Designing a nanobody against metallopeptidase ImmA

The target is metallopeptidase ImmA from Clostridia: MRKVIINEVNRLIKTYHTRNPFEIAEMMNIEIVYHNLGNLKGYYFYQSRFRFIVINENISEEMQTVICAHELGHDRFHQHLAKNDPIKEFTLFDVTSKPEREANLFTAELLIPDESIMCLVHGECTYSYIAAQLNVPIEIVDFKSQILKYKGYEINSLNISKGNFLKH

The starting nanobody, numbered sequentially along its chain: QVQLQESGGGLVQPGGSLRLSCAASGFKLKRHAMSWVRQAPGEGREWVSSISQLGYKIYYADSVKGRFTIARDNVKNTLYLLMDSLKSDDTAVYYCARTLGQLQIIYSWGQGTQVTVSS

Predicted complex (target, then binder):
């Protein structure tokens, strides 16, 4: 499954010449809608040939980008789960659900180029440092590191602070 | 609170050009697809052009294709319609509208700006 995710991300980047999930979604004719969703961060659904990514308007723009990429992952791999019921995101980094884990791996591969986190391979930085530099949740950096391990890299992170500090 | 203010209309001779502007306030233009619609005297509302949130998808009515250009400046919160090779049939009140993508559901529209093409 990780190989399929990597290949699809590469295909999208080559096709649309961007890693920006909002640009990709728009060029793919996926509707992006901003709305007040309370505690729900976003959802994906597919109805009557229309595909929708709905994003909570009240979360940070950085988190909105993560949500957009995550729902785009559902568009690529989980459309069948969304045709009658939306895929709702109350907890973005759920690792117990295979579809959610796959969408998070897609998000990490799309948003984070390999070269931008090579310091983890060289033992020159922490996960917290990279999350701050890239302005992404540390959990997305962790998902990206899993893709790097799959590609054959050895991860040698400096082991310092917990990522909990960056979630807030 | 939400407001769309059109401007740039006027009287022009056939073959002339105009640039319409639509200043948006009370919302972020970048979060919405936008459209121009027009209404001639005694006629129904006619869709003219639409542009997606980031500008990657642009659509024109057949009657204006090749003569009109829609554009958006999300930093200035402004929508534009550049009209070239104007004809008498283009005489109408032009409105900008906030729409839902390709479904063209109109959430709001402005007061309009008059464009008159006559010799």
């Amino acid at each position: 499954m990780r190989k399929v995710i990597i290949n699809e991300v590469n295909r999208l980047i080559k096709t649309y010449h961007t890693r920006n999930p909002f640009e990709i979604a728009e060029m793919m004719n996926i509707e992006i809608v901003y709305h007040n969703l309370g505690n729900l961060k976003g959802y994906y659904f597919y109805q009557s040939r229309f595909r929708f990514i709905v994003i909570n308007e009240n979360i940070s723009e950085e988190m909105q980008t993560v949500i957009c990429a995550h729902e785009l992952g559902h568009d690529r791999f989980h459309q069948h789960l969304a045709k009658n019921d939306p895929i709702k995101e109350f907890t973005l980094f759920d690792v117990t659900s295979k579809p959610e884990r796959e969408a998070n791996l897609f998000t990490a591969e799309l948003l984070i180029p390999d070269e931008s986190i090579m310091c983890l391979v060289h033992g020159e930085c922490t996960y917290s440092y990279i999350a701050a530099q890239l302005n992404v949740p540390i959990e997305i950096v962790d998902f990206k590191s899993q893709i790097l391990k799959y590609k054959g890299y050895e991860i040698n992170s400096l082991n310092i602070s917990k990522g909990n500090f960056l979630k807030h | 609170q939400v407001q769309l203010q059109e401007s740039g209309g006027g009287l022009v001779q056939p073959g002339g050009s105009l640039r319409l502007s639509c200043a948006a306030s009370g919302f972020k233009l970048k979060r919405h697809a936008m459209s121009w619609v027009r209404q001639a005297p005694g006629e129904g509302r006619e869709w003219v052009s639409s542009i997606s949130q980031l500008g990657y998808k642009i659509y024109y009515a057949d009657s204006v294709k090749g003569r009109f250009t829609i554009a958006r400046d999300n930093v200035k919160n402004t929508l534009y319609l550049l009209m070239d090779s104007l004809k008498s049939d283009d005489t109408a009140v032009y409105y900008c509208a906030r729409t839902l993508g390709q479904l063209q559901i109109i959430y709001s529209w402005g007061q309009g700006t008059q464009v008159t093409v006559s010799s």

Every structure and outcome here is computed, and none comes from a measurement.

What does R31L/L100I do to the starting design? The binder's Arg31, in CDR1, rests against target Tyr34, while Leu100 in CDR3 only grazes target Glu31 and Val33.

Prediction: The variant scores below the start, which remains the parent. It has no reliable binding pose, so contacts cannot show whether the lost charge or the altered branching is responsible.

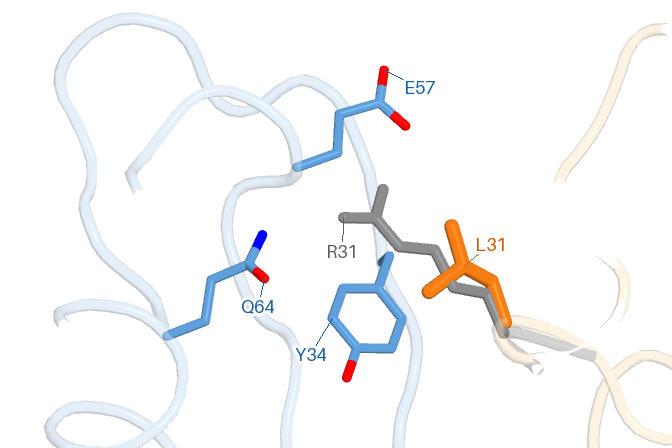
R31L near target Tyr34, Glu57 and Gln64, with the old side chain gray, the new one orange and target residues blue. Only one of the repeated predictions is pictured each time, with dashes for its possible hydrogen bonds; the discussion ignores those that don't recur across predictions.

How does K57H fare? Lys57, in the binder's CDR2, lies against target Met27 and hydrogen-bonds to its backbone.

Prediction: The swap is predicted to be helpful, and this variant becomes the parent. His57 sits against target Glu26 and hydrogen-bonds to its backbone and to target Asn29. A compact polar ring probably suits this helix end better than a flexible lysine.

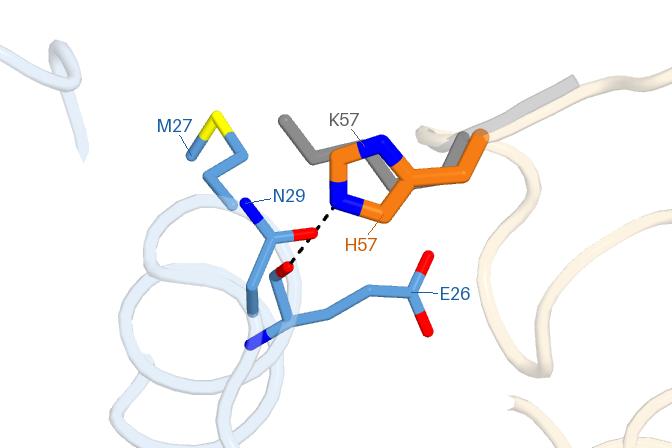
K57H beside target Glu26, Met27 and Asn29.

What follows from R31V/L54H/G101R? Binder Arg31 touches target Tyr34 and hydrogen-bonds to Gln64. Leu54 in CDR2 covers target Phe22, Glu23 and Glu26, and the backbone of Gly101 in CDR3 bonds to target Glu31.

Prediction: Predicted binding is greatly reduced, and the binder cannot be placed with confidence. A polar histidine may be a poor partner for target Phe22, but any of the swaps could be responsible.

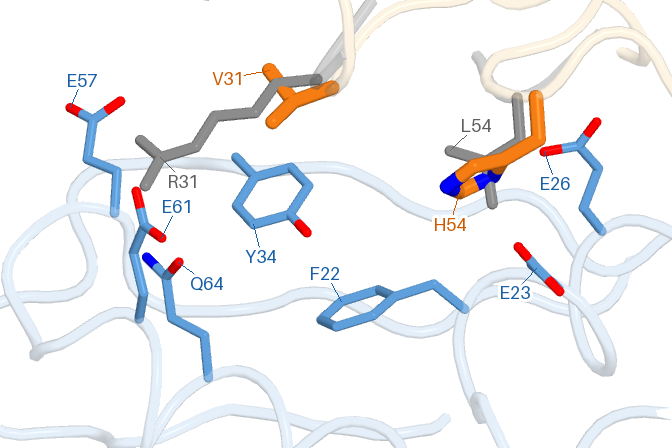
L54H and R31V with target Phe22, Glu23, Glu26 and Tyr34.

What about S52D/G101A? Ser52 in CDR2 hydrogen-bonds to target Glu26, and binder Gly101 makes its backbone bond to target Glu31.

Prediction: This pair scores far below the parent, with no dependable pose. Repulsion between the new aspartate and target Glu26 is plausible, although the swaps are not tested separately.

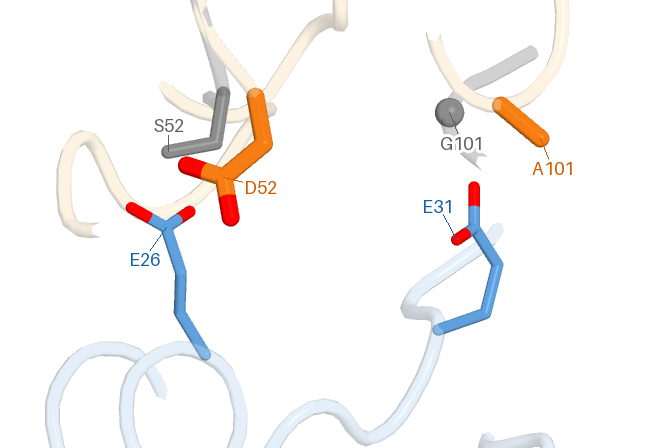
G101A and S52D overlaid on the parent's pose, near target Glu26 and Glu31.

How does R31F/Q53R compare? Binder Arg31 meets target Tyr34 and Gln64. Gln53 in CDR2 hydrogen-bonds to the backbone of target Ile32, and through its own backbone to target Glu26.

Prediction: The variant is predicted to bind much more weakly. No trustworthy arrangement emerges. Phenylalanine cannot supply the bond to target Gln64, and arginine may be too long for position 53; either could contribute.

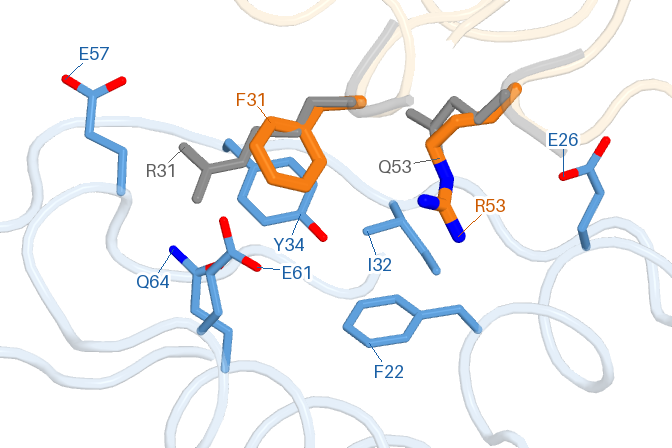
R31F and Q53R with target Glu26, Ile32, Tyr34 and Gln64.

What happens with R31K/G101L? The swaps replace binder Arg31, which contacts target Tyr34 and Gln64, and binder Gly101, whose backbone bonds to target Glu31.

Prediction: Predicted binding is greatly improved, and both swaps carry forward. Lys31 and Leu101 keep those contacts, while neighbouring binder Gln102 gains a hydrogen bond to the backbone of target Arg51. Replacing a flexible glycine may steady CDR3.

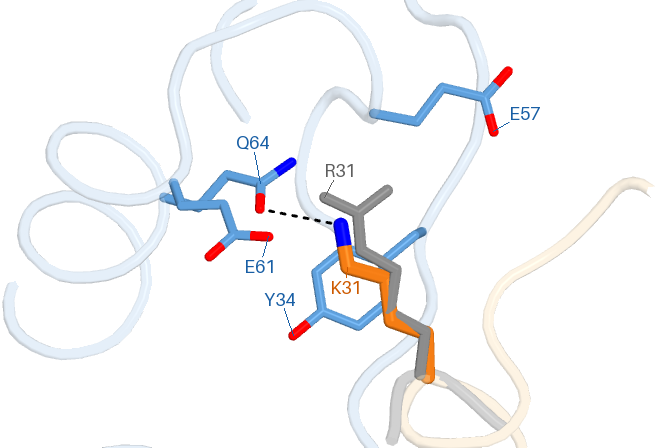
R31K near target Tyr34, Glu61 and Gln64.

What does L100I do alone? Binder Leu100 makes only glancing contact with target Glu31 and Val33.

Prediction: The swap is predicted to be harmless, without a clear gain, so the parent stays. Ile100 reaches target Phe52. This tolerance suggests that R31L was the costly half of R31L/L100I, though the parent has since changed.

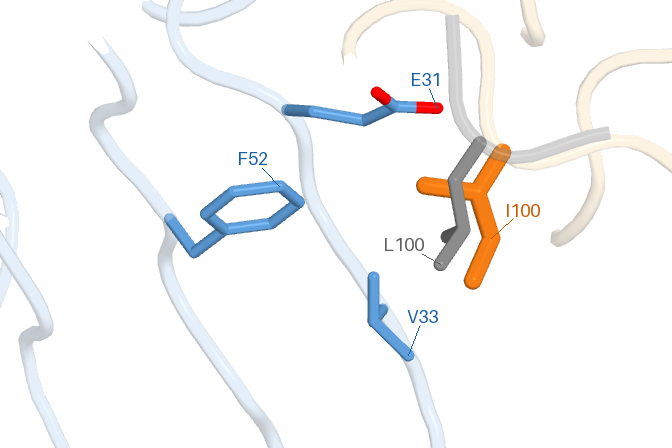
L100I beside target Glu31, Val33 and Phe52.

And K31R, which restores the original residue? Binder Lys31 leans on target Tyr34 and hydrogen-bonds to target Gln64.

Prediction: Predicted binding is essentially unchanged, and Lys31 is retained. Arginine makes the same contacts, so either long, positive side chain seems to serve. That points to G101L as the source of the gain from R31K/G101L.

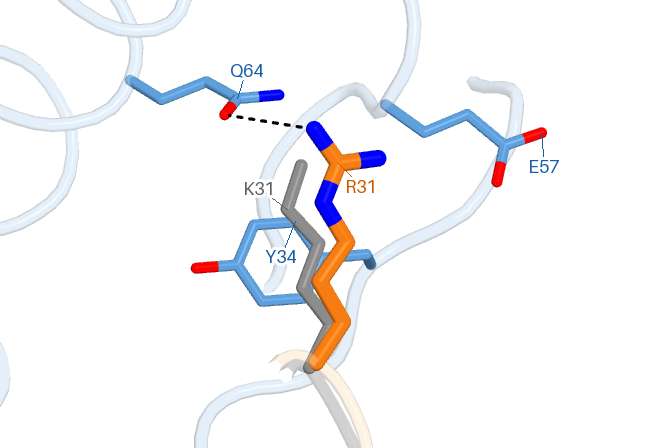
K31R near target Tyr34, Glu57 and Gln64.

Where does S52I/Y56D land? Binder Ser52 hydrogen-bonds to target Glu26. Tyr56 in CDR2 lies across target Glu23, Glu26 and Met27, and its backbone also bonds to Glu26.

Prediction: It scores far below the parent and lacks a convincing pose. Isoleucine removes a hydroxyl and aspartate brings negative charge to an acidic helix, so both may hurt.

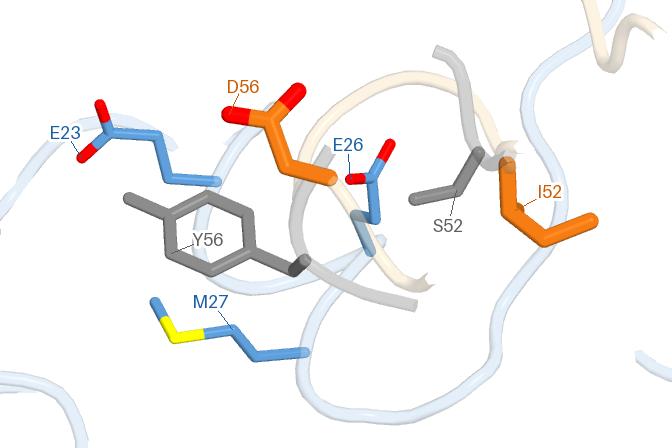
Y56D and S52I overlaid on the parent's pose, near target Glu23, Glu26 and Met27.

What is the effect of G55R? Gly55 in CDR2 hydrogen-bonds to target Glu26 through its backbone.

Prediction: The variant scores about level with the parent and is not adopted. Arg55 keeps the backbone bond, while binder Gln53 loses its packing against target Ile32. The backbone appears to do the work here, with extra positive charge adding little.

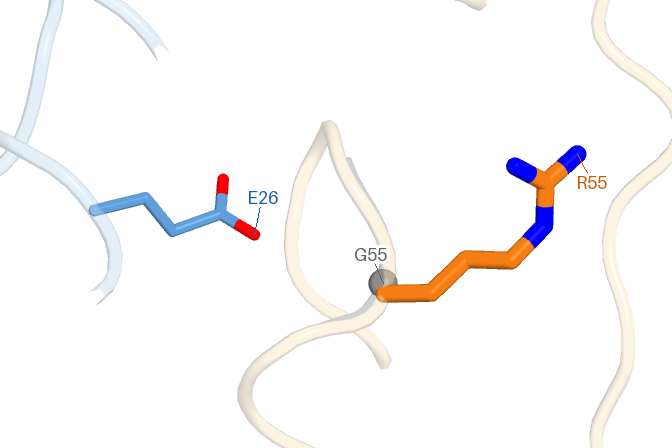
G55R beside target Glu26.

How does K28N/G55D/Y56H fare? Lys28 in CDR1 forms a salt bridge with target Glu61. Binder Gly55 and Tyr56 make backbone bonds to target Glu26, and the tyrosine also covers target Glu23 and Met27.

Prediction: Predicted binding is reduced. Asp55 and His56 preserve the local contacts, and His56 adds a hydrogen bond to target Glu23. However, Asn28 finds no lasting partner, binder Lys30 also loses its salt bridge to target Glu61, and binder Gln53 stops packing against target Ile32. A poorer charge match with this acidic surface is a likely cause.

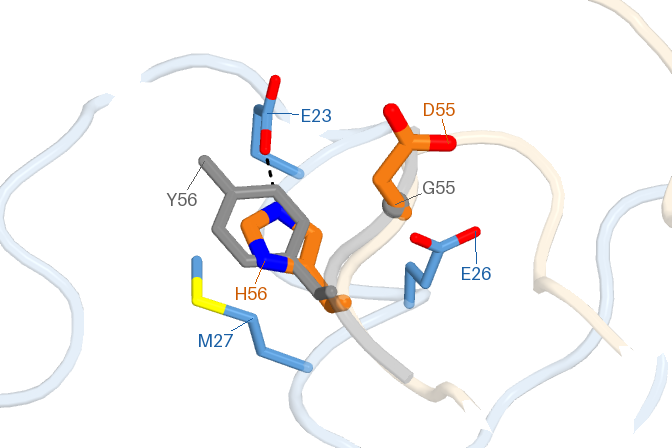
Y56H and G55D with target Glu23, Glu26 and Met27.

What comes of the aromatic swaps K31Y/L54F/Q102Y? Binder Lys31 contacts target Tyr34 and Gln64, and binder Leu54 covers the helix around target Phe22. Gln102 in CDR3 touches target Glu31 and Phe50 and hydrogen-bonds to the backbones of target Asn29 and Arg51.

Prediction: The variant is predicted to bind far more weakly. All the rings find contacts, and new hydrogen bonds form, including one from Tyr31 to target Glu61. Yet the bonds to target Gln64, Asn29 and Arg51 disappear, as does binder Gln53's hold on target Ile32. The lost bonds may be worth more than their replacements.

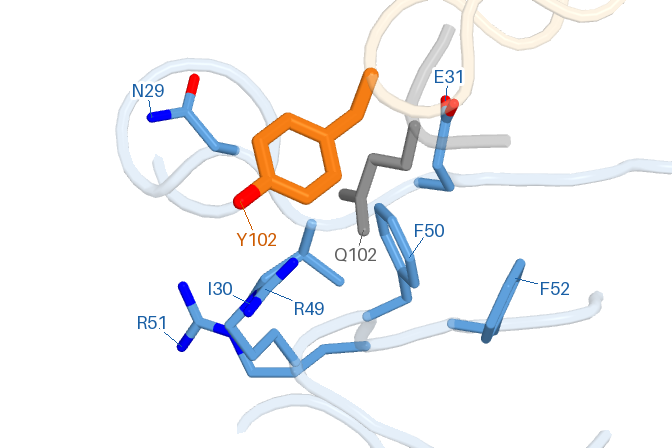
Q102Y among target Asn29, Glu31, Phe50 and Arg51.

What about S52T/Q53N/L100I? Binder Ser52 bonds to target Glu26, binder Gln53 bonds to target Glu26 and Ile32, and binder Leu100 brushes target Glu31 and Val33.

Prediction: This variant is predicted to bind more tightly and becomes the parent. Thr52 and Asn53 keep the hydrogen bonds, Ile100 settles against target Val33, and binder Gln102 gains contact with target Phe52. Binder Lys30 loses its bridge to target Glu61, and binder Leu103 leaves target Phe50. A snugger fit with the same chemistry may explain the gain. L100I alone was neutral, which suggests the CDR2 swaps or the combination matter.

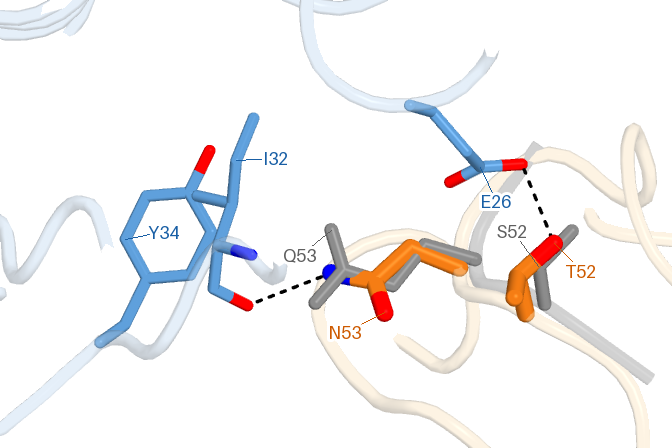
Q53N and S52T near target Glu26, Ile32 and Tyr34.

How does Y56R/I100F compare? Binder Tyr56 spans target Glu23, Glu26 and Met27, and binder Ile100 touches target Val33.

Prediction: The pair is predicted to be very harmful, and the binder's placement becomes uncertain. Arginine may not replace a ring's packing despite its complementary charge, or phenylalanine may crowd the target strand.

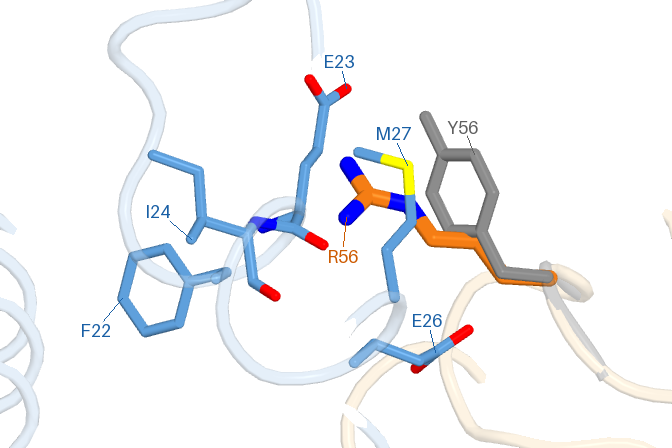
Y56R overlaid on the parent's pose, near target Glu23, Glu26 and Met27.

What does L54P/Y56W do? Binder Leu54 and Tyr56 both lie on the target helix and make backbone hydrogen bonds to its Glu26.

Prediction: Predicted binding is sharply reduced, with no reliable pose to inspect. Proline has no backbone NH to donate, which probably disturbs the grip on Glu26, though tryptophan's bulk could also contribute.

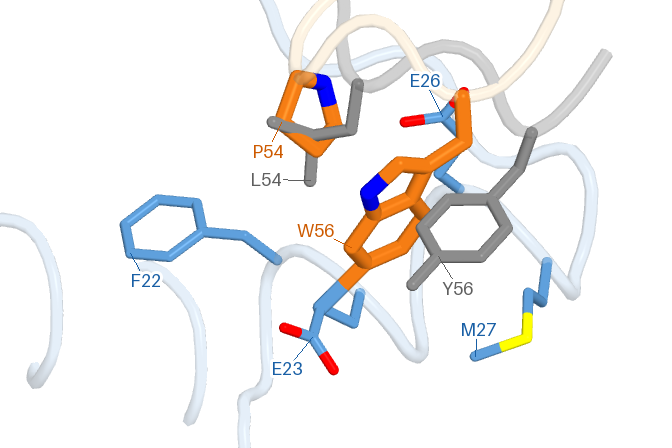
Y56W and L54P with target Phe22, Glu23, Glu26 and Met27.

What happens with N53R/G55Y? Binder Asn53 and Gly55 both make backbone bonds to target Glu26, and the asparagine also bonds to the backbone of target Ile32.

Prediction: The variant scores far below the parent, and its position on the target is unresolved. Arg53 also appeared in R31F/Q53R, so this site may need a smaller amide, but arginine is never tried there alone.

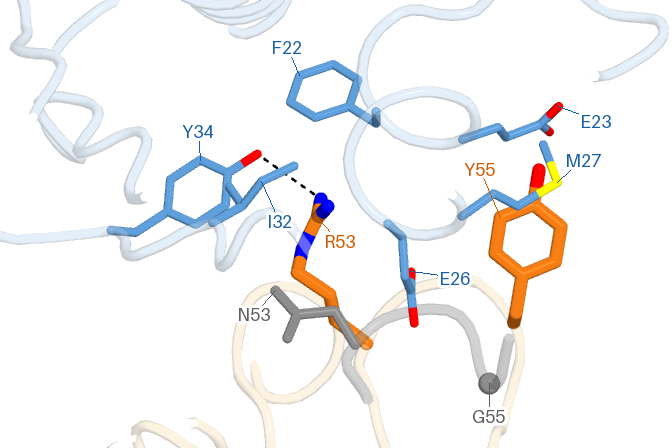
N53R and G55Y near target Phe22, Glu26 and Ile32.

Where does H57G/I100H/Q102V land? Binder His57 contacts target Glu26, Met27 and Asn29, and binder Ile100 meets target Val33. Binder Gln102 bonds to target Asn29, Glu31 and Arg51 and rests against Phe50 and Phe52.

Prediction: Predicted binding is greatly reduced. His100 still touches target Val33, and Val102 keeps its backbone bond and both phenylalanine contacts. But Gly57 scarcely reaches the target, and valine loses the bonds to target Asn29 and Arg51. The missing side-chain hydrogen bonds are a likely cause.

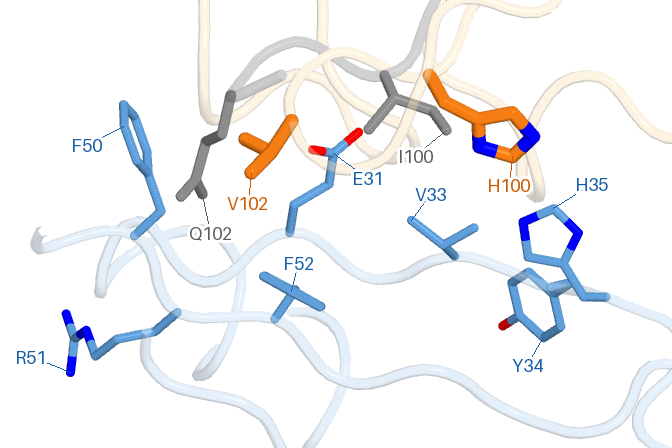
Q102V and I100H with target Glu31, Val33, Phe50 and Phe52.

The best design overall carries R31K/S52T/Q53N/K57H/L100I/G101L. It scores far above the start, and its interface is predicted with confidence.

Its sequence: QVQLQESGGGLVQPGGSLRLSCAASGFKLKKHAMSWVRQAPGEGREWVSSITNLGYHIYYADSVKGRFTIARDNVKNTLYLLMDSLKSDDTAVYYCARTILQLQIIYSWGQGTQVTVSS

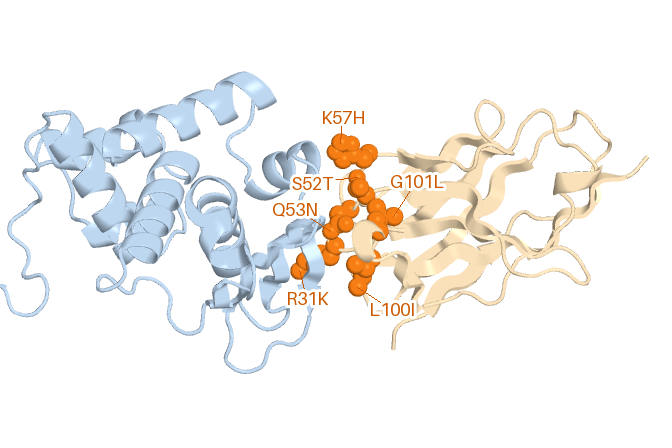
The final complex, with the target pale blue, the binder pale orange and side chains that differ from the start as orange spheres.

The predictions favor a binder whose CDR2 surrounds target Glu26, with backbone hydrogen bonds from positions 53 to 56 and a small hydroxyl side chain at 52. Around that core they favor an amide at 53 for the backbone of target Ile32, leucine at 54 and tyrosine at 56 against the helix, and histidine at 57 beside target Asn29.

In CDR3, the preferred residues are an aliphatic side chain at 100, leucine over glycine at 101, and glutamine at 102 to bond with the target's backbone. In CDR1, they are lysine at 28 for target Glu61, and lysine or arginine at 31 for target Tyr34 and Gln64.

The predictions disfavor variants with acidic residues or proline in CDR2, arginine at 53, an uncharged residue at 31, or lost hydrogen bonds at 57 and 102. These warnings all come from combined swaps, so the blame on any single residue remains tentative.